The starting design is a 90-residue minibinder that rests its first and third helices against its target, a periplasmic or secreted lipoprotein, or possibly one domain of it.

Target sequence: MRLPRNLSGQRLIYLLKIFGYQVTRQTGSHIRLTTLEMGEHHMTIPQHNALRVGTLSVILTDVAQHFQMSKEEVIEQLFKDEP

Starting design: SKEEQEEALMAFLRNIADRRYERLDKMKKEVKEAGADPKAKKKVLELIKEAKRLIELAKKAKDLETQRKLMIELKKVYQETQKEFKKIMQ

The two are predicted to dock like this:
């Protein structure tokens, strides 16, 4: 499954809620997310209208590592309801 | 609502647990067929049994806090299981 183009930081933050991520801090154009699921884990997401594919890939790899899932499984979970 | 969000997260965690159970069943079959040291095989089979026990408990949990703690413990046992499994299969 290909990574989406033009995904906004805001949209990604919304989608990440299915993994239990919640906003815990905002500093300028960056938002800190925290999940307590499968241990505490923090990430920072830039609030860009379109995330660079490399930035998105790093974020998804980080989620996959934390949840002990393949990157493909994370993509399926995040984008299963996307047209 | 907060209750709906917690129910969704609990369902998500049960899905993770189900996927882990399926993988553990595959590992079990591969370990039994492997020509590895019997003590090493026994260690992995015991870890698989413990991981399955934790999965059953996590799926039965009635609240998110209890399920969360069990899933954290499952993560540790599953990681050790994968580590020992790789040693046998190399």
């Amino acid at each position: 499954m290909r990574l989406p183009r033009n995904l906004s930081g805001q949209r990604l933050i919304y989608l990440l809620k299915i993994f239990g991520y919640q906003v815990t801090r905002q500093t300028g154009s960056h938002i800190r997310l925290t999940t307590l699921e499968m241990g505490e884990h923090h990430m920072t997401i830039p609030q860009h209208n379109a995330l660079r594919v490399g930035t998105l890939s790093v974020i998804l790899t980080d989620v996959a590592q934390h949840f002990q899932m393949s990157k493909e499984e994370v993509i399926e979970q995040l984008f299963k309801d996307e047209p | 609502s907060k209750e709906e969000q917690e129910e969704a997260l609990m369902a998500f965690l049960r899905n993770i647990a189900d996927r882990r159970y399926e993988r553990l069943d595959k590992m079990k079959k591969e370990v039994k067929e492997a020509g590895a040291d019997p003590k090493a095989k026994k260690k992995v089979l015991e870890l698989i049994k413990e991981a399955k026990r934790l999965i059953e408990l996590a799926k039965k949990a009635k609240d998110l806090e209890t399920q969360r703690k069990l899933m954290i413990e499952l993560k540790k046992v599953y990681q050790e299981t994968q580590k020992e499994f790789k040693k046998i299969m190399q």

Every structure and binding outcome described here is computed, not measured. On binder helix 1, Leu9, Phe12, Leu13 and Ile16 cover a patch around target Phe19, Glu37, Met38 and Phe67, while binder Arg19 forms a salt bridge with target Glu73. From helix 3, binder Arg68, Ile72 and Lys75 meet the target loop running from Leu36 to Gly39. All replacements are made in the binder.

The first candidate is p.Phe12Val + p.Met71Val. Binder Phe12 lies against target Phe19, Phe67 and Gln77, while binder Met71 grazes target Met38. The pair greatly underperforms the start in silico, and no reliable pose emerges. Valine may be too short for the aromatic patch, though either replacement could be responsible.

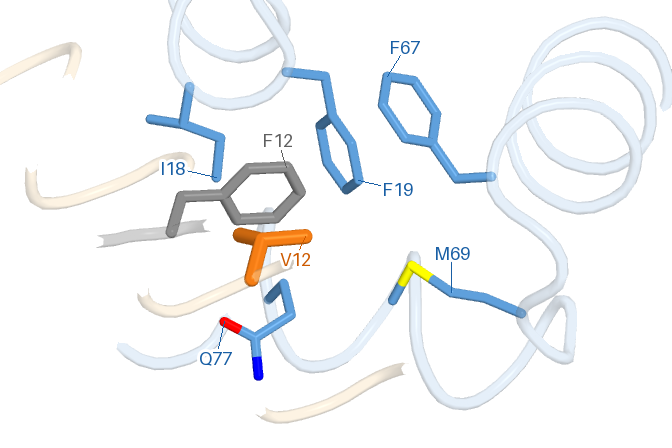
Replacement p.Phe12Val near target Phe19, Phe67 and Gln77, with the old side chain gray, the new one orange and target residues blue. Only one of the repeated predictions is pictured each time, with dashes for its possible hydrogen bonds; the text counts only contacts that most of the models share.

In p.Arg20Leu, the outgoing arginine hydrogen-bonds to the backbone of target Phe67 and leans on target Gln68. This candidate underperforms the start by a wide margin in silico and cannot be placed with confidence. Leucine's side chain cannot hydrogen-bond, and this design may have no substitute for the lost polar contact.

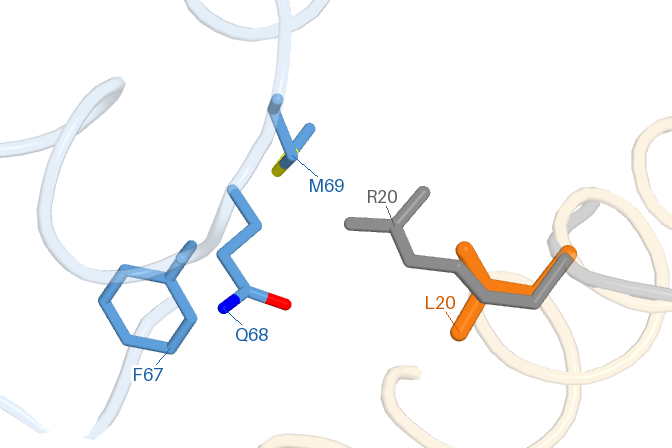
Replacement p.Arg20Leu, laid onto the earlier pose beside target Phe67 and Gln68.

Next, p.Leu9Phe + p.Ile16Val alters a leucine touching target Gly20 and Glu37 and an isoleucine touching target Met38. In silico, it falls far below the start. No dependable complex is predicted; the ring may crowd the target backbone, or the smaller valine may give up packing.

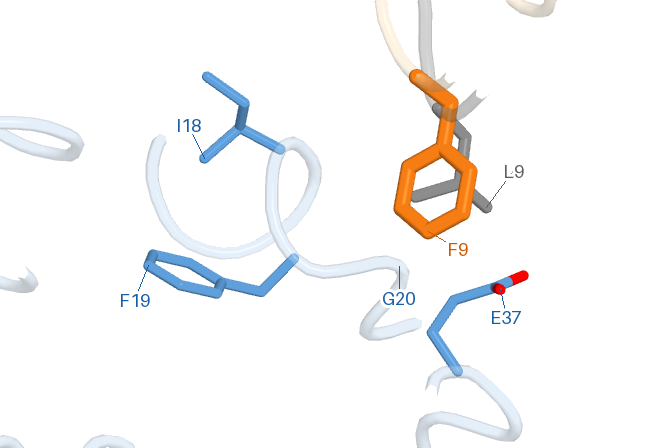
Replacement p.Leu9Phe beside target Phe19, Gly20 and Glu37.

The candidate p.Leu9Phe + p.Arg19Pro changes the same leucine along with the arginine paired to target Glu73. It underperforms the start heavily in silico, again without a credible pose. Proline removes a charge and tends to disrupt helices, which could compound any crowding at position 9.

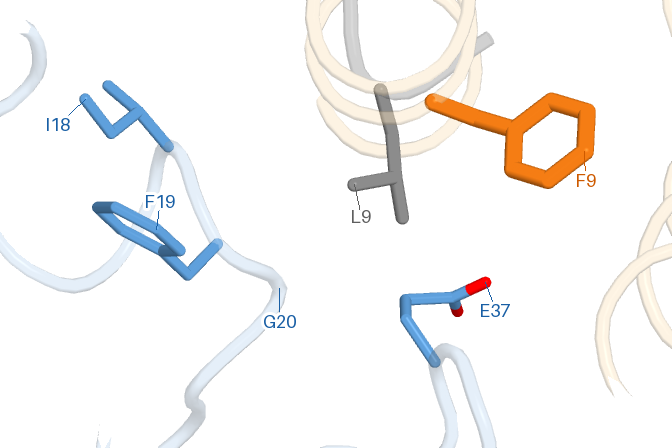
Replacement p.Leu9Phe, superimposed on the earlier pose near target Gly20 and Glu37.

With p.Leu13Asn, the change falls on a helix 1 leucine resting against target Glu37. The result outperforms the start in silico and is carried forward. Binder Asn13 hydrogen-bonds to that glutamate, although binder Ile16 loses its packing against target Met38. An amide probably suits the carboxylate better than a hydrocarbon does.

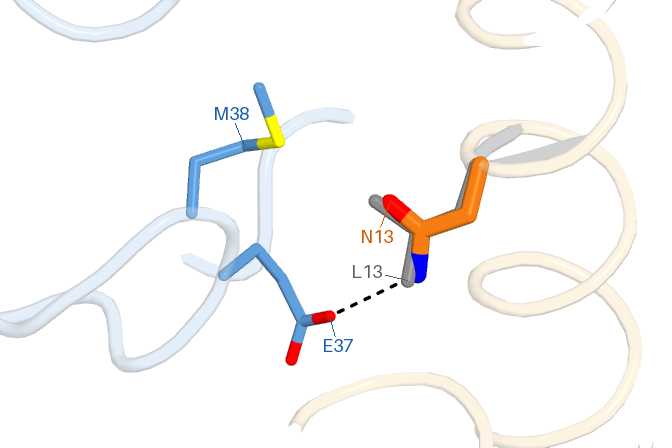
Replacement p.Leu13Asn next to target Glu37 and Met38.

On this background, p.Ile16Trp + p.Arg23Lys replaces an isoleucine that now only brushes target Phe67 and an arginine with no lasting target contact. It outperforms the best design so far in silico, and both replacements are kept. Binder Trp16 packs against target Met38 and Met69 and hydrogen-bonds to the target Phe67 backbone. Binder Arg20 gives up its own bond to that backbone and gains a salt bridge to target Glu73. The indole, both broad and able to donate a hydrogen bond, plausibly helps, but its effect is not separated from the lysine's.

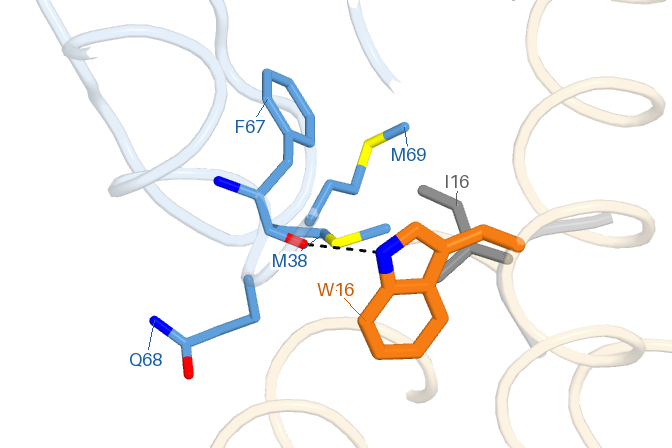
Replacement p.Ile16Trp among target Met38, Phe67 and Met69.

In p.Gln5Leu + p.Leu9Gly, the original glutamine skims target Gln22 and the original leucine covers target Gly20 and Glu37. The candidate greatly underperforms the best design so far in silico, leaving its placement uncertain. Glycine offers no side chain for packing and loosens helices, a likely cause, although position 5 may contribute.

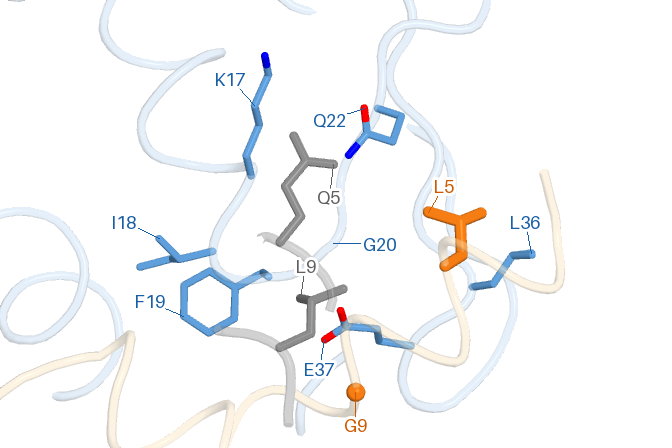
Replacements p.Gln5Leu + p.Leu9Gly near target Gly20, Gln22 and Glu37.

The pair p.Trp16Val + p.Arg20Leu removes the indole lying on the two target methionines and the arginine bonded to target Glu73 and the target Gln68 backbone. In silico it is about level with the best design so far, which stands. Binder Val16 still reaches target Met38, while binder Leu20 makes only glancing contact. Binder Lys23 takes over both of the arginine's polar partners, which may explain why leucine at position 20 is tolerated here but not in the starting design.

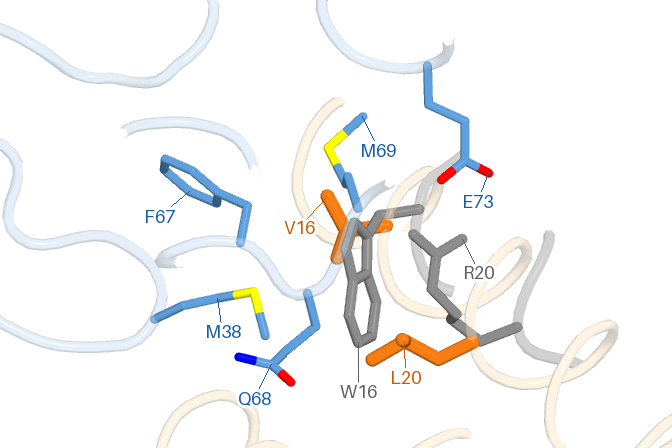
Replacements p.Trp16Val + p.Arg20Leu with target Met38, Gln68 and Glu73.

Next comes p.Leu9His + p.Lys75Trp. The leucine sits on target Gly20 and Glu37; the lysine hydrogen-bonds to the backbones of target Met38 and His66 and to the histidine's side chain. This candidate underperforms severely in silico, and no trustworthy pose results. Tryptophan probably cannot reproduce the lysine's bonds, and histidine may fit poorly where leucine lay.

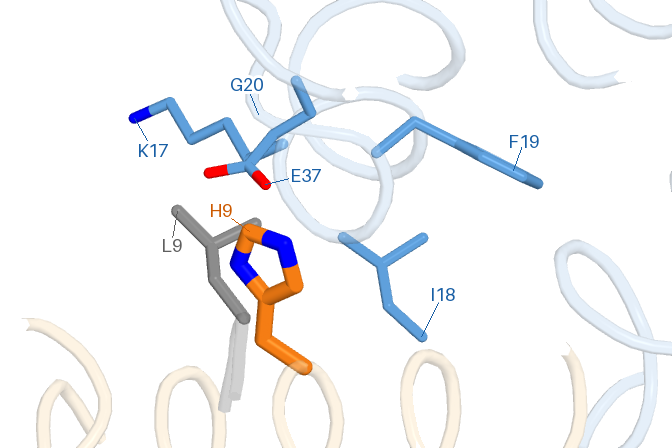
Replacement p.Leu9His facing target Phe19, Gly20 and Glu37.

The candidate p.Trp16Ile + p.Ile72Lys exchanges the indole on target Met38 and Met69 and a helix 3 isoleucine on target Met38 and Gly39. It trails the best design so far by a long way in silico. Binder Ile16 scarcely reaches the target, binder Lys72 keeps only target Gly39, and the salt bridge from binder Arg20 disappears. Losing nonpolar cover of target Met38 from both helices is a plausible cause.

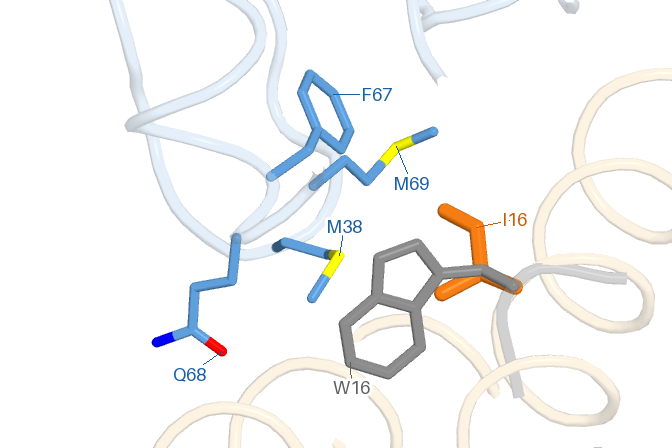
Replacement p.Trp16Ile near target Met38, Phe67 and Met69.

The single replacement p.Met71Ile concerns a methionine that by now packs against target Met38. It underperforms the best design so far in silico. Isoleucine touches the same residue, so the contacts do not explain the decline.

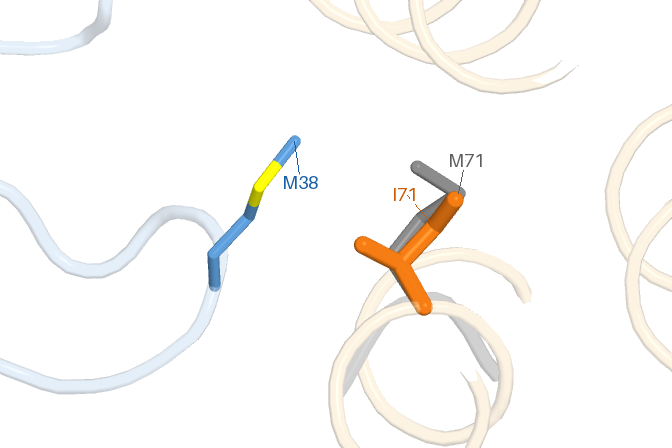
Replacement p.Met71Ile beside target Met38.

In p.Phe12Met + p.Ala34Ser, the phenylalanine rests on target Phe19 and Phe67, whereas the alanine lies in a loop without a steady partner. Performance in silico is essentially unchanged, and the pair is not adopted. Binder Met12 contacts target Phe19 and Glu37, suggesting that a long, flexible nonpolar chain can stand in for the ring.

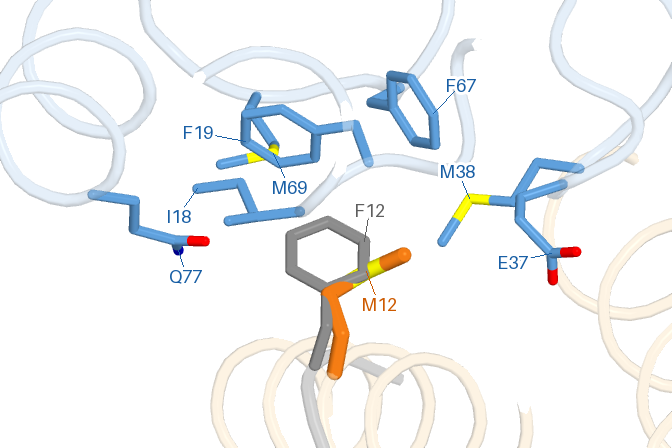
Replacement p.Phe12Met among target Phe19, Glu37 and Phe67.

With p.Trp16Ile + p.Arg20Gln, the design gives up the tryptophan on target Met38, Phe67 and Met69 and the arginine on target Gln68 and Glu73. It roughly matches the best design so far in silico and is set aside. The isoleucine packs against target Met38 and Phe67, the glutamine hydrogen-bonds to target Gln68, and binder Lys23 pairs with target Glu73. Neighbouring residues again appear to compensate.

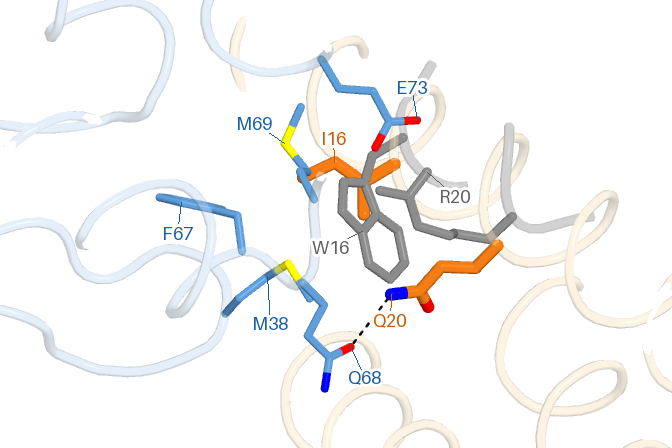
Replacements p.Trp16Ile + p.Arg20Gln with target Met38, Phe67, Gln68 and Glu73.

The candidate p.Asn15Asp + p.Trp16Ile changes that tryptophan together with an asparagine lightly touching target Gln77. In silico, it underperforms the best design so far by a large margin. Binder Asp15 hydrogen-bonds to target Gln77, binder Ile16 merely grazes target Phe67, and binder Lys23 replaces Arg20 as the partner of target Glu73. Since isoleucine is tolerated in the preceding candidate, the added negative charge near an acidic target helix may matter, as may the poorer packing.

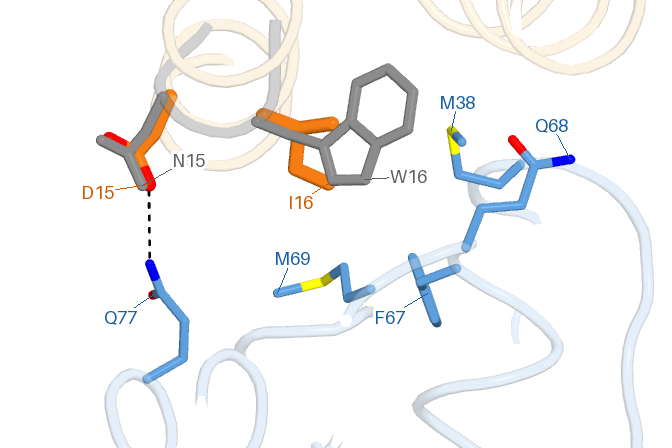
Replacements p.Asn15Asp + p.Trp16Ile near target Met38, Phe67 and Gln77.

In p.Arg68Met, the helix 3 arginine lies along target Leu36 and forms a salt bridge with target Glu37. This change alone underperforms drastically in silico, with no convincing pose. Methionine is long but uncharged, so the charge pair seems important.

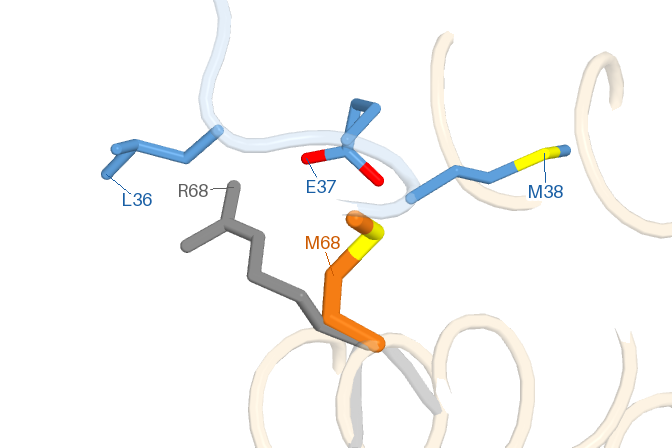
Replacement p.Arg68Met, laid onto the earlier pose by target Leu36 and Glu37.

The pair p.Phe12Met + p.Gln82Lys replaces the ring on target Phe19 and Phe67 and a helix 3 glutamine that just reaches target Gln68. It outperforms the best design so far in silico and is retained. Binder Met12 again meets target Phe19 and Glu37, and binder Lys82 hydrogen-bonds to target Gln68. The earlier Met12 candidate was neutral, which points to the longer lysine, although that replacement is never tested alone.

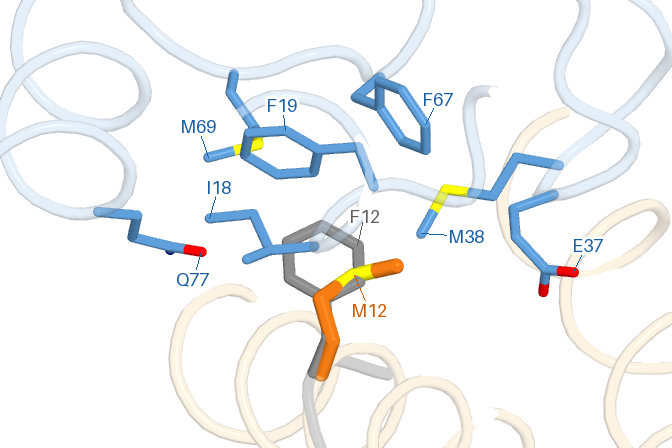
Replacement p.Phe12Met beside target Phe19, Glu37 and Phe67.

This last candidate is the overall best, carrying p.Phe12Met + p.Leu13Asn + p.Ile16Trp + p.Arg23Lys + p.Gln82Lys. It far outperforms the start in silico, and its interface is predicted with confidence.

Final design: SKEEQEEALMAMNRNWADRRYEKLDKMKKEVKEAGADPKAKKKVLELIKEAKRLIELAKKAKDLETQRKLMIELKKVYQETKKEFKKIMQ

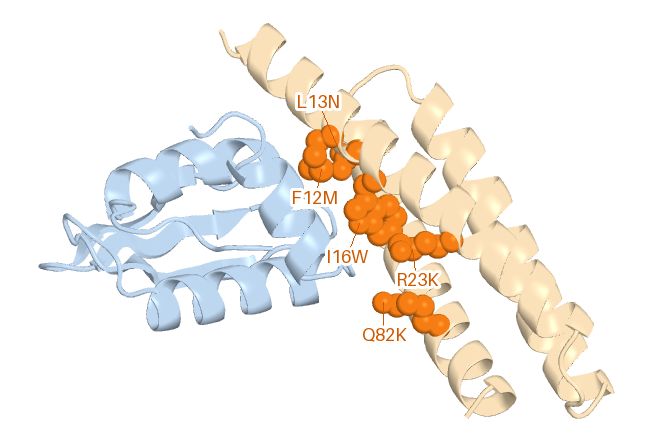
The final complex, with the target pale blue, the binder pale orange and side chains that differ from the start as orange spheres.

For this target, the predictions favor a nonpolar centre ringed by polar contacts. On binder helix 1, that means leucine at 9, methionine or phenylalanine at 12, and tryptophan at 16, where smaller residues keep pace only in candidates that also change position 20. On helix 3, binder Met71 and Ile72 complete the cover of target Met38. Around this centre, binder Asn13 and Arg68 engage target Glu37, binder Lys75 bonds to target Met38 and His66, and binder Gln79 and Lys82 meet target Gln68. Binder Arg19 pairs with target Glu73 and Glu76, supported by a basic residue at 20 or 23.

The predictions disfavor removing the charge at binder position 68, placing isoleucine at 71, or losing the polar contacts at 20 without a substitute. On the weaker evidence of paired replacements, they also argue against replacing binder Leu9, and against valine at 12, aspartate at 15, proline at 19, lysine at 72 and tryptophan at 75.